Target, a RidA family protein from Pseudomonadota: MAGKSGVTYVNPPSAPPVQGMYSHVARMQPGELAFIAGQVAIDAKGVPVGVGDMAAQVNAVFANLEAILKDLGAGFESIVQFTTYLTKADNIPAFMSARSALFPKLFPGGKCPPNTLLVIDRLVKPEFLIEVEAIARVPG

Starting binder, a 74-residue minibinder: DDELDEILEELETQIQFTDQFIYELRFLRSLSGNSKNLKKSIKKAKKRIKKSLKKIKKLVKKYKKALKKAEKKQ

Backbone model:
Amino acid sequence: MAGKSGVTYVNPPSAPPVQGMYSHVARMQPGELAFIAGQVAIDAKGVPVGVGDMAAQVNAVFANLEAILKDLGAGFESIVQFTTYLTKADNIPAFMSARSALFPKLFPGGKCPPNTLLVIDRLVKPEFLIEVEAIARVPG
Amino acid sequence: DDELDEILEELETQIQFTDQFIYELRFLRSLSGNSKNLKKSIKKAKKRIKKSLKKIKKLVKKYKKALKKAEKKQ
């Protein structure tokens, strides 16, 4: 049964072993979905932050997601799915390290949402190293 | 017993994160190269695993103590 968010993360027994901080499946109770545009490392004024610093950009992106979720009456437990875009494969280690520092705080229950991680040519501005889009269930 | 259930849930959560930190270290070690960022990430992963294992030991000790307490109440 889903918790307060109406979202539950599960790994079906027939699926391969999970290879990271994600679950194979998110299930949700009926309800409204919010489709959250990809967040990049900008501050409240829209100014890029953490240039050249993957950990700083990860923290900025997830702070932006947190603000959006809060305005929706939601939290990270409401996330159905993440899609993560990086611009350099050489940044995967720094991304994984920043995620390992951050996600236990965001997902204290131990299970994390489904995620797809891709390395692409570039984002809309070259100083952005990461973009994260999300789908969330609106509580209620 | 509610206290025992809470400790077991906490232990399960910490084990899940520890497994994920171990996967991270194995993945990082599988990468070729010797970049400063890769070395830094490996160091952080090792430290995170060490810290997580200490927390698991603490939770096991806490569970054993709570179990003895629950047995005396019966």
């Amino acid at each position: 049964m889903a918790g307060k968010s109406g979202v539950t993360y599960v790994n079906p027994p027939s699926a391969p072993p999970v290879q990271g901080m994600y679950s194979h499946v998110a299930r949700m109770q009926p309800g409204e979905l919010a489709f959250i545009a990809g967040q990049v490392a900008i501050d409240a004024k829209g100014v890029p932050v953490g240039v050249g610093d993957m950990a700083a950009q990860v923290n900025a992106v997830f702070a932006n997601l947190e603000a959006i979720l809060k305005d929706l009456g939601a939290g990270f437990e409401s996330i159905v799915q993440f899609t993560t875009y990086l611009t350099k494969a050489d940044n995967i280690p720094a991304f994984m390290s920043a995620r390992s520092a951050l996600f236990p705080k965001l997902f204290p229950g131990g299970k994390c949402p489904p995620n797809t991680l891709l390395v692409i040519d570039r984002l809309v501005k070259p100083e952005f190293l990461i973009e994260v889009e999300a789908i969330a269930r609106v509580p209620g | 017993d509610d206290e025992l259930d809470e400790i077991l849930e906490e232990l399960e959560t910490q084990i899940q994160f520890t497994d994920q930190f171990i996967y991270e270290l194995r993945f990082l070690r599988s990468l070729s190269g010797n970049s400063k960022n890769l070395k830094k990430s490996i160091k952080k992963a090792k430290k995170r695993i060490k810290k997580s294992l200490k927390k698991i030991k603490k939770l096991v000790k806490k569970y054993k103590k709570a179990l003895k307490k629950a047995e005396k109440k019966q």

The site on the target combines a helical surface (D90, I92, P93, M96, S97, S100, A101 and P104) with two loop segments, V18 to M21 and P108 to C112. The binder meets it with two helices, the first carrying positions 13 to 28 and the second positions 37 to 48, with L31 in the loop between. All structures and effects on binding described here are computed by prediction, and none is measured at the bench. Each mutant is compared with the working design, the best so far, which is initially the starting binder.

In the starting binder, Q16 grazes target G109 to K111, F21 rests on target S100, and E24 lies against target M96 while hydrogen bonding to S100 and the S97 backbone. Mutant Q16L/F21H/E24H ranks far worse. It has no reliably modelled complex, so contacts cannot show which substitution is responsible.

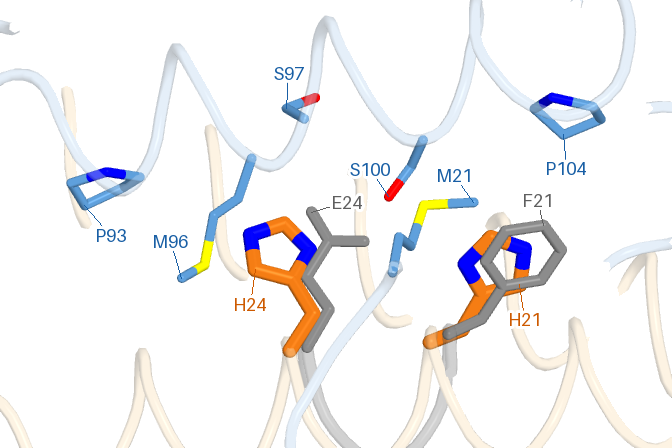
E24H and F21H near target M96, S97 and S100, with old side chains gray, new ones orange and target residues blue. Only one of the repeated predictions is pictured each time, with dashes for its possible hydrogen bonds; the discussion ignores those that don't recur across predictions.

K44R/R48I alters the second helix, where K44 brushes target S97 and R48 bonds to that residue's backbone and lies on target S100. Predicted binding is far weaker, again without a dependable structure. Isoleucine cannot form arginine's side-chain hydrogen bond and may be too short to compensate through packing.

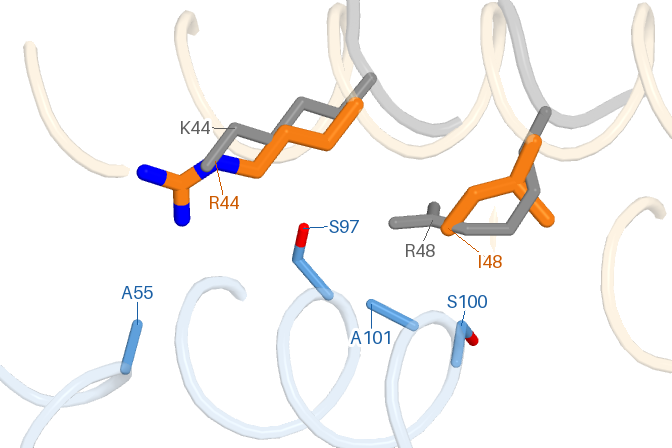
R48I and K44R beside target S97, S100 and A101.

T13Y/F27V/S41W/K44Q replaces T13 and S41, which bond to the backbones of target G109 and P93 respectively, along with F27, which covers target I92 and M96, and the lightly engaged K44. Predicted affinity is much lower. W41 spreads over target P93, A94 and S97, and Q44 bonds to S97, but both backbone bonds vanish, V27 misses I92 and binder L38 leaves P93. The tryptophan may prop the second helix away from the target.

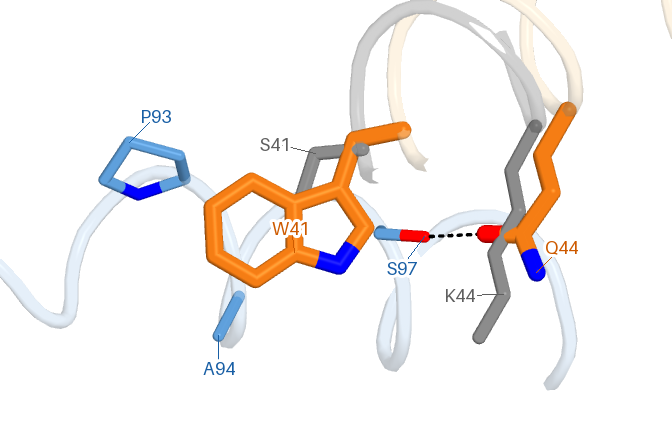
S41W and K44Q with target P93, A94 and S97.

Binder F17 touches target M21, P104 and G110, while L28, L31 and L38 surround target P93. With F17W/L28K/L31K/L38I, the binder is predicted to bind far more weakly, and its placement is uncertain. Two lysines beside a nonpolar proline ring are a plausible liability, as is the larger ring at 17.

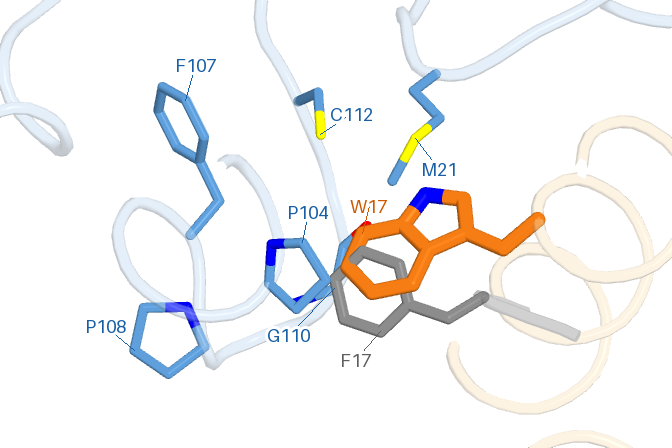
F17W among target M21, P104 and G110.

F21N/Y23F/F27Y changes three aromatic residues: F21 on target S100, F27 on I92 and M96, and Y23, which contacts target Q19, G20 and M96 and bonds to the Q19 backbone. The mutant ranks worse. Y27 keeps its partners, but N21 scarcely reaches S100, F23 loses the bond and M96, and binder F17 slips off target M21. Thinner packing may explain the decline.

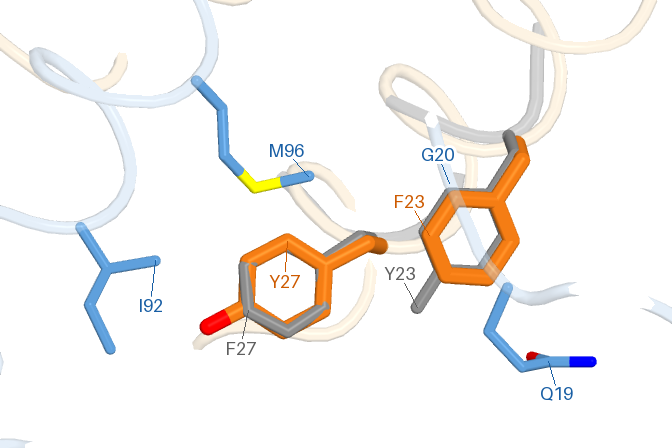
Y23F and F27Y against target Q19, G20, I92 and M96.

F21W/E24H/F27E acts on the binder residues covering target I92, M96, S97 and S100. Predicted binding is much weaker, and no trustworthy pose emerges. Glutamate at 27 would put a charge against hydrophobic side chains, although E24H, shared with an earlier unplaced mutant, is also suspect.

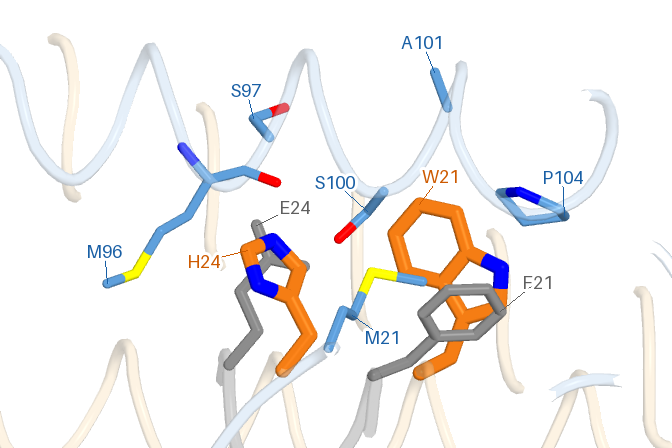
E24H and F21W near target M96, S97 and S100.

Q20N/E24W shortens Q20, which lies on target G20 and M21, and puts an indole in place of E24 and its bonds to target S97 and S100. Predicted affinity is far lower, with no convincing complex. Every mutant so far with a ring at 24 has behaved this way, suggesting limited room there.

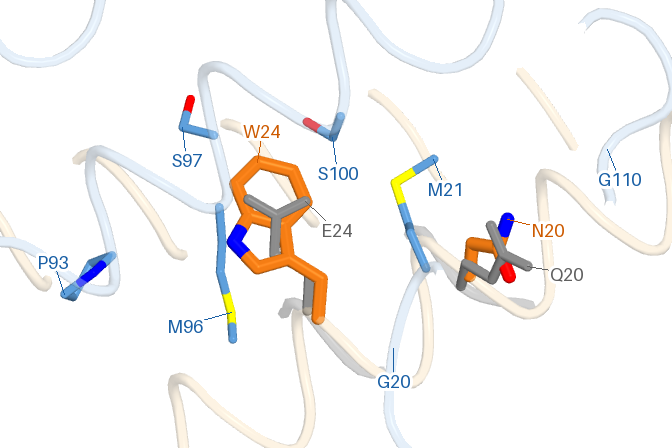
E24W and Q20N beside target G20, M21, M96 and S100.

F17I/E24S trims both F17, with its hold on target M21, P104 and G110, and the hydrogen-bonding E24. This mutant is predicted to bind more weakly. I17 retains only P104, S24 hardly meets target M96 or S100, and binder T13 loses its backbone bond. New contacts from binder Q16 and R48 apparently do not make up the loss. The starting binder remains the working design.

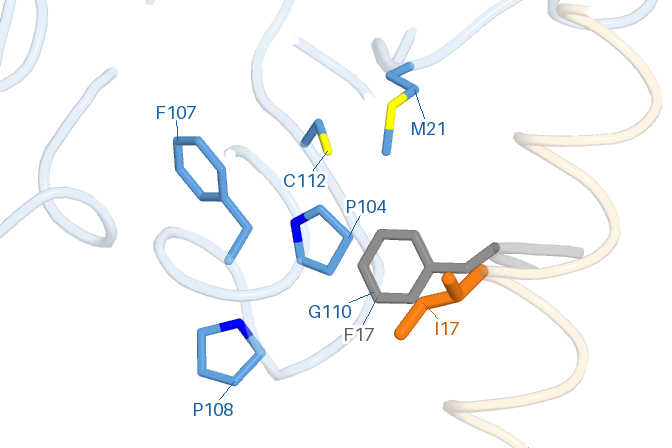
F17I with target M21, P104 and G110.

T13A/Y23G/R48F removes three side chains that bond to the target backbone, at G109, Q19 and S97 respectively. Predicted affinity is higher, and the mutant becomes the working design. F48 lies across target S100 and A101, A13 still touches G109, and G23 only skims the V18 to G20 loop. Binder Q16 now packs against target G110 and K111, and F17 reaches P108. A flat ring may suit the small residues beneath position 48 better than isoleucine did, but no substitution is tested alone.

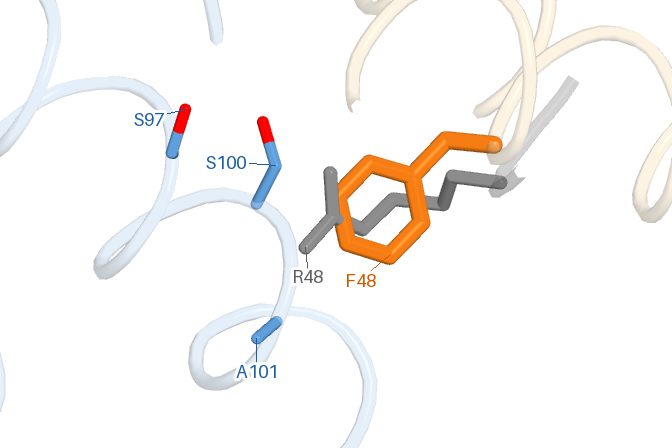
R48F over target S97, S100 and A101.

In this design, binder E24 touches target G20 and M96, bonds to S100 and forms a salt bridge with R99, whereas A45 has no lasting contact. E24T/A45L ranks better and is carried forward. T24 keeps only M96, but L45 covers target S97 and S100, and binder F21 and K44 gain packing on P104 and S97 respectively. Added nonpolar contact seems to outweigh the lost polar interactions, which often contribute little when water can compete for them.

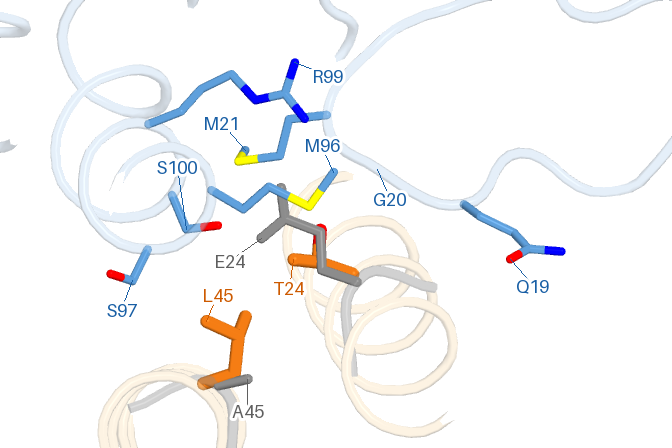
E24T and A45L around target M96, S97, R99 and S100.

G23R/L45S adds a long side chain where glycine skims the target's V18 to G20 loop and removes the leucine from target S97 and S100. Predicted binding is weaker. R23 packs against V18 and bonds to its backbone, but S45 makes no stable contact and binder K44 leaves S97. This supports the inference that the leucine's packing matters.

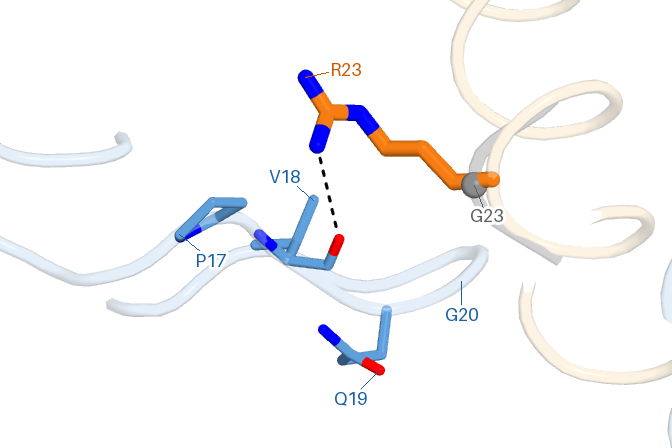
G23R beside target V18, Q19 and G20.

F17Y/L31W enlarges F17, now on target M21, P104, P108 and G110, and L31, at the fringe of target P93. Predicted affinity is lower. Yet Y17 bonds to the backbones of target F103 and F107, and W31 covers target A89, I92 and P93. These richer contacts do not explain the result.

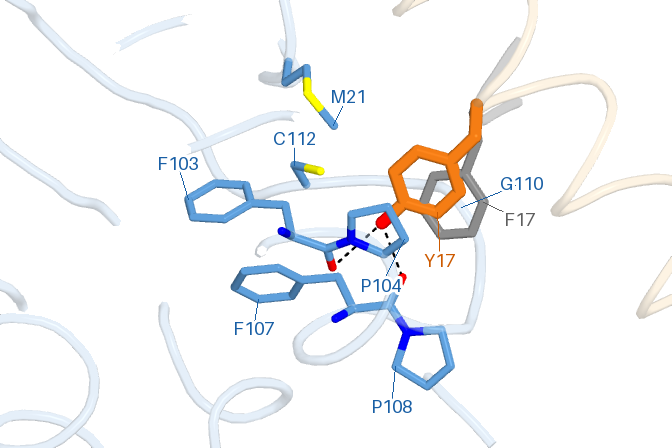
F17Y among target M21, F103, P104 and F107.

F17I/Q20N/N37A/S41A shrinks four residues: F17; Q20, which touches target M21 and bonds to the G110 backbone; N37, which grazes target P93; and S41, which bonds to the P93 backbone. The mutant is predicted to bind more tightly and becomes the working design. I17 holds P104 and G110, N20 preserves both interactions of glutamine, A37 stays peripheral, and A41 packs on P93 without the bond. Binder K44 and L45 lose S97, so contacts alone do not account for the gain, though alanine does favor helix formation. F17I and Q20N each appeared in an earlier, lower-ranked mutant, so their effects may be masked or modified by other substitutions.

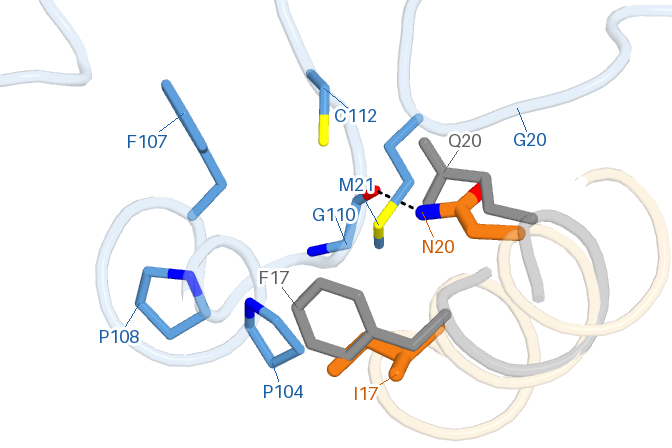
F17I and Q20N with target M21, P104 and G110.

N20W/G23L/A37S replaces N20, bonded to the target G110 backbone, and two residues that only brush the target, G23 near V18 to G20 and A37 near D90 and P93. Predicted binding is about the same, and the working design stays. W20 reaches target M21, F103, P104 and G110 to C112, and L23 packs along V18 to G20. The loss of the hydrogen bond and of binder I17's contact with G110 may offset the added surface.

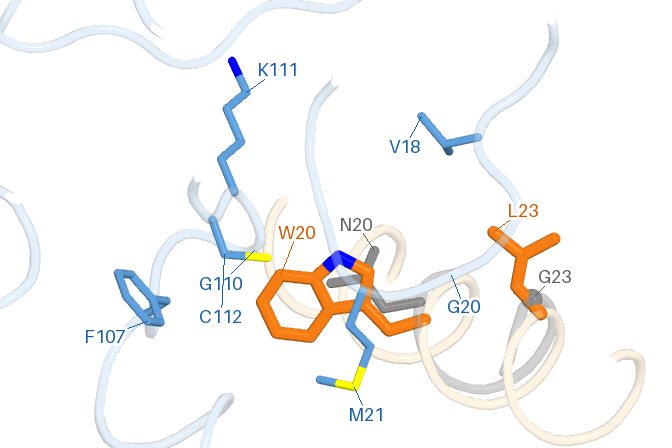
N20W and G23L near target V18, M21, G110 and C112.

G23A/L31F/A41L adds bulk at the lightly engaged G23 and L31, and at A41, which sits on target P93. It ranks much worse. A23 remains marginal, F31 meets P93 and L41 extends to target A94 and S97, but binder I17 loses G110 and L45 loses S100. As with tryptophan, a large residue at 41 may displace the binder.

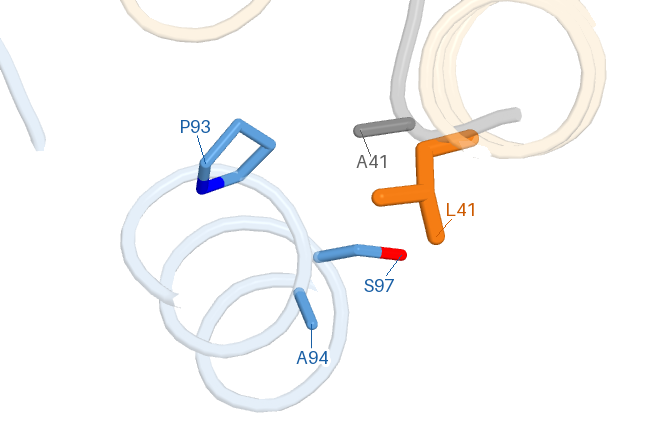
A41L against target P93, A94 and S97.

Binder L28 packs against target P93 and M96, and A37 lies at the edge of D90 and P93. For L28E/A37G, predicted affinity is far lower. E28 barely reaches either partner, G37 just skims P93, and binder L45 leaves target S100. A carboxylate probably suits this nonpolar patch poorly, and glycine may also destabilize the second helix.

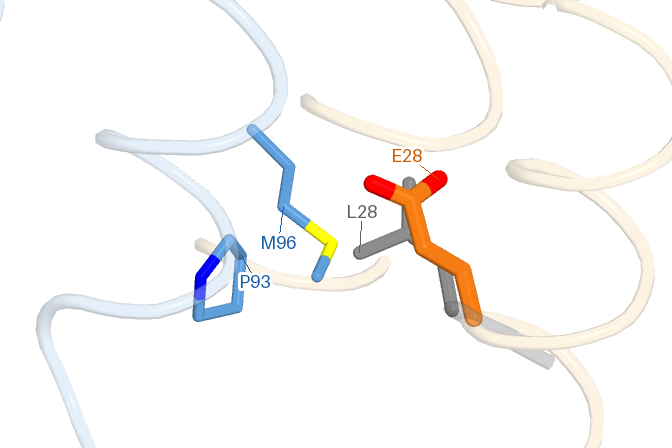
L28E beside target P93 and M96.

G23Y/F27L/A41N/K44Q changes G23 beside the target's V18 to G20 loop, F27 on target M96, A41 on P93 and K44 near S97. Predicted binding is far weaker. Y23 touches Q19, L27 keeps M96, N41 contacts P93 and S97, and Q44 bonds to S97. The contacts offer no clear cause, although position 41 has once more grown.

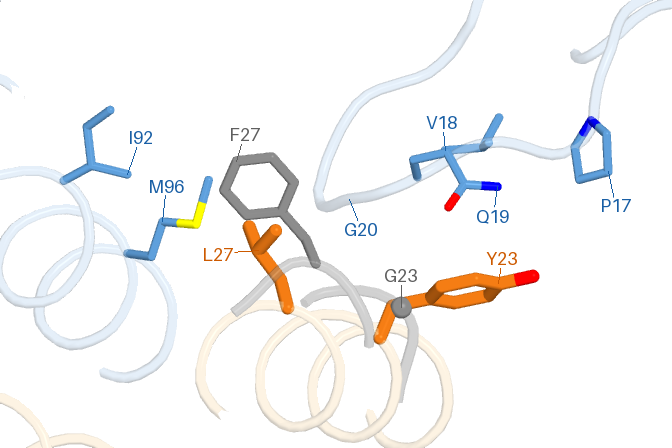
G23Y and F27L with target Q19 and M96.

L31I/A41D/L45Y alters L31, which brushes target I92 and P93, A41 on P93, and L45 on target S100. The mutant is predicted to bind much more weakly. Y45 bonds to S100 and the backbones of target M96 and S97, and binder K44 bonds to S97. However, I31 disengages, D41 hardly touches P93, binder I17 and F21 both leave P104, and I17 also loses G110. The new bonds appear to come at the expense of the first helix's packing.

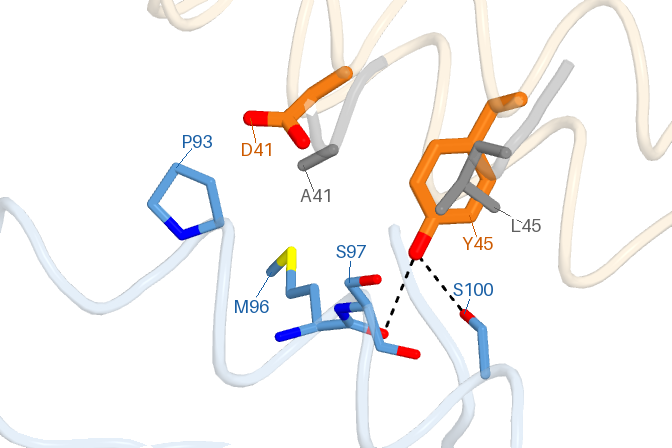
L45Y and A41D near target P93, M96, S97 and S100.

The best design overall therefore carries T13A/F17I/Q20N/Y23G/E24T/N37A/S41A/A45L/R48F. It ranks far better than the starting binder, and its interface is predicted with confidence.

Its sequence: DDELDEILEELEAQIQITDNFIGTLRFLRSLSGNSKALKKAIKKLKKFIKKSLKKIKKLVKKYKKALKKAEKKQ

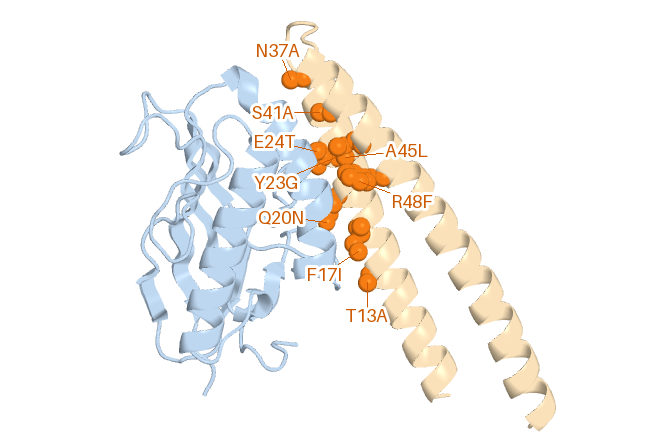
The whole final complex, with the target pale blue, the binder pale orange and side chains that differ from the start as orange spheres.

The predictions favor close, mostly nonpolar packing on this target, although combined substitutions leave individual preferences tentative. On the binder's first helix, they favor a compact hydrophobe at 17 against target P104 and G110, phenylalanine at 21 over S100 and P104, and T24, F27 and L28 around M96. Binder A13, Q16 and N20 engage the target's G109 to K111 loop, with N20 bonding to its backbone, while position 23 needs no side chain. On the second helix, they favor L38 and a small alanine at 41 against target P93, leucine at 45 on S100, and phenylalanine at 48 over S100 and A101. They disfavor rings at 24, charges at 27 and 28, anything larger than serine at 41, and extra hydrogen bonds gained at the cost of this packing.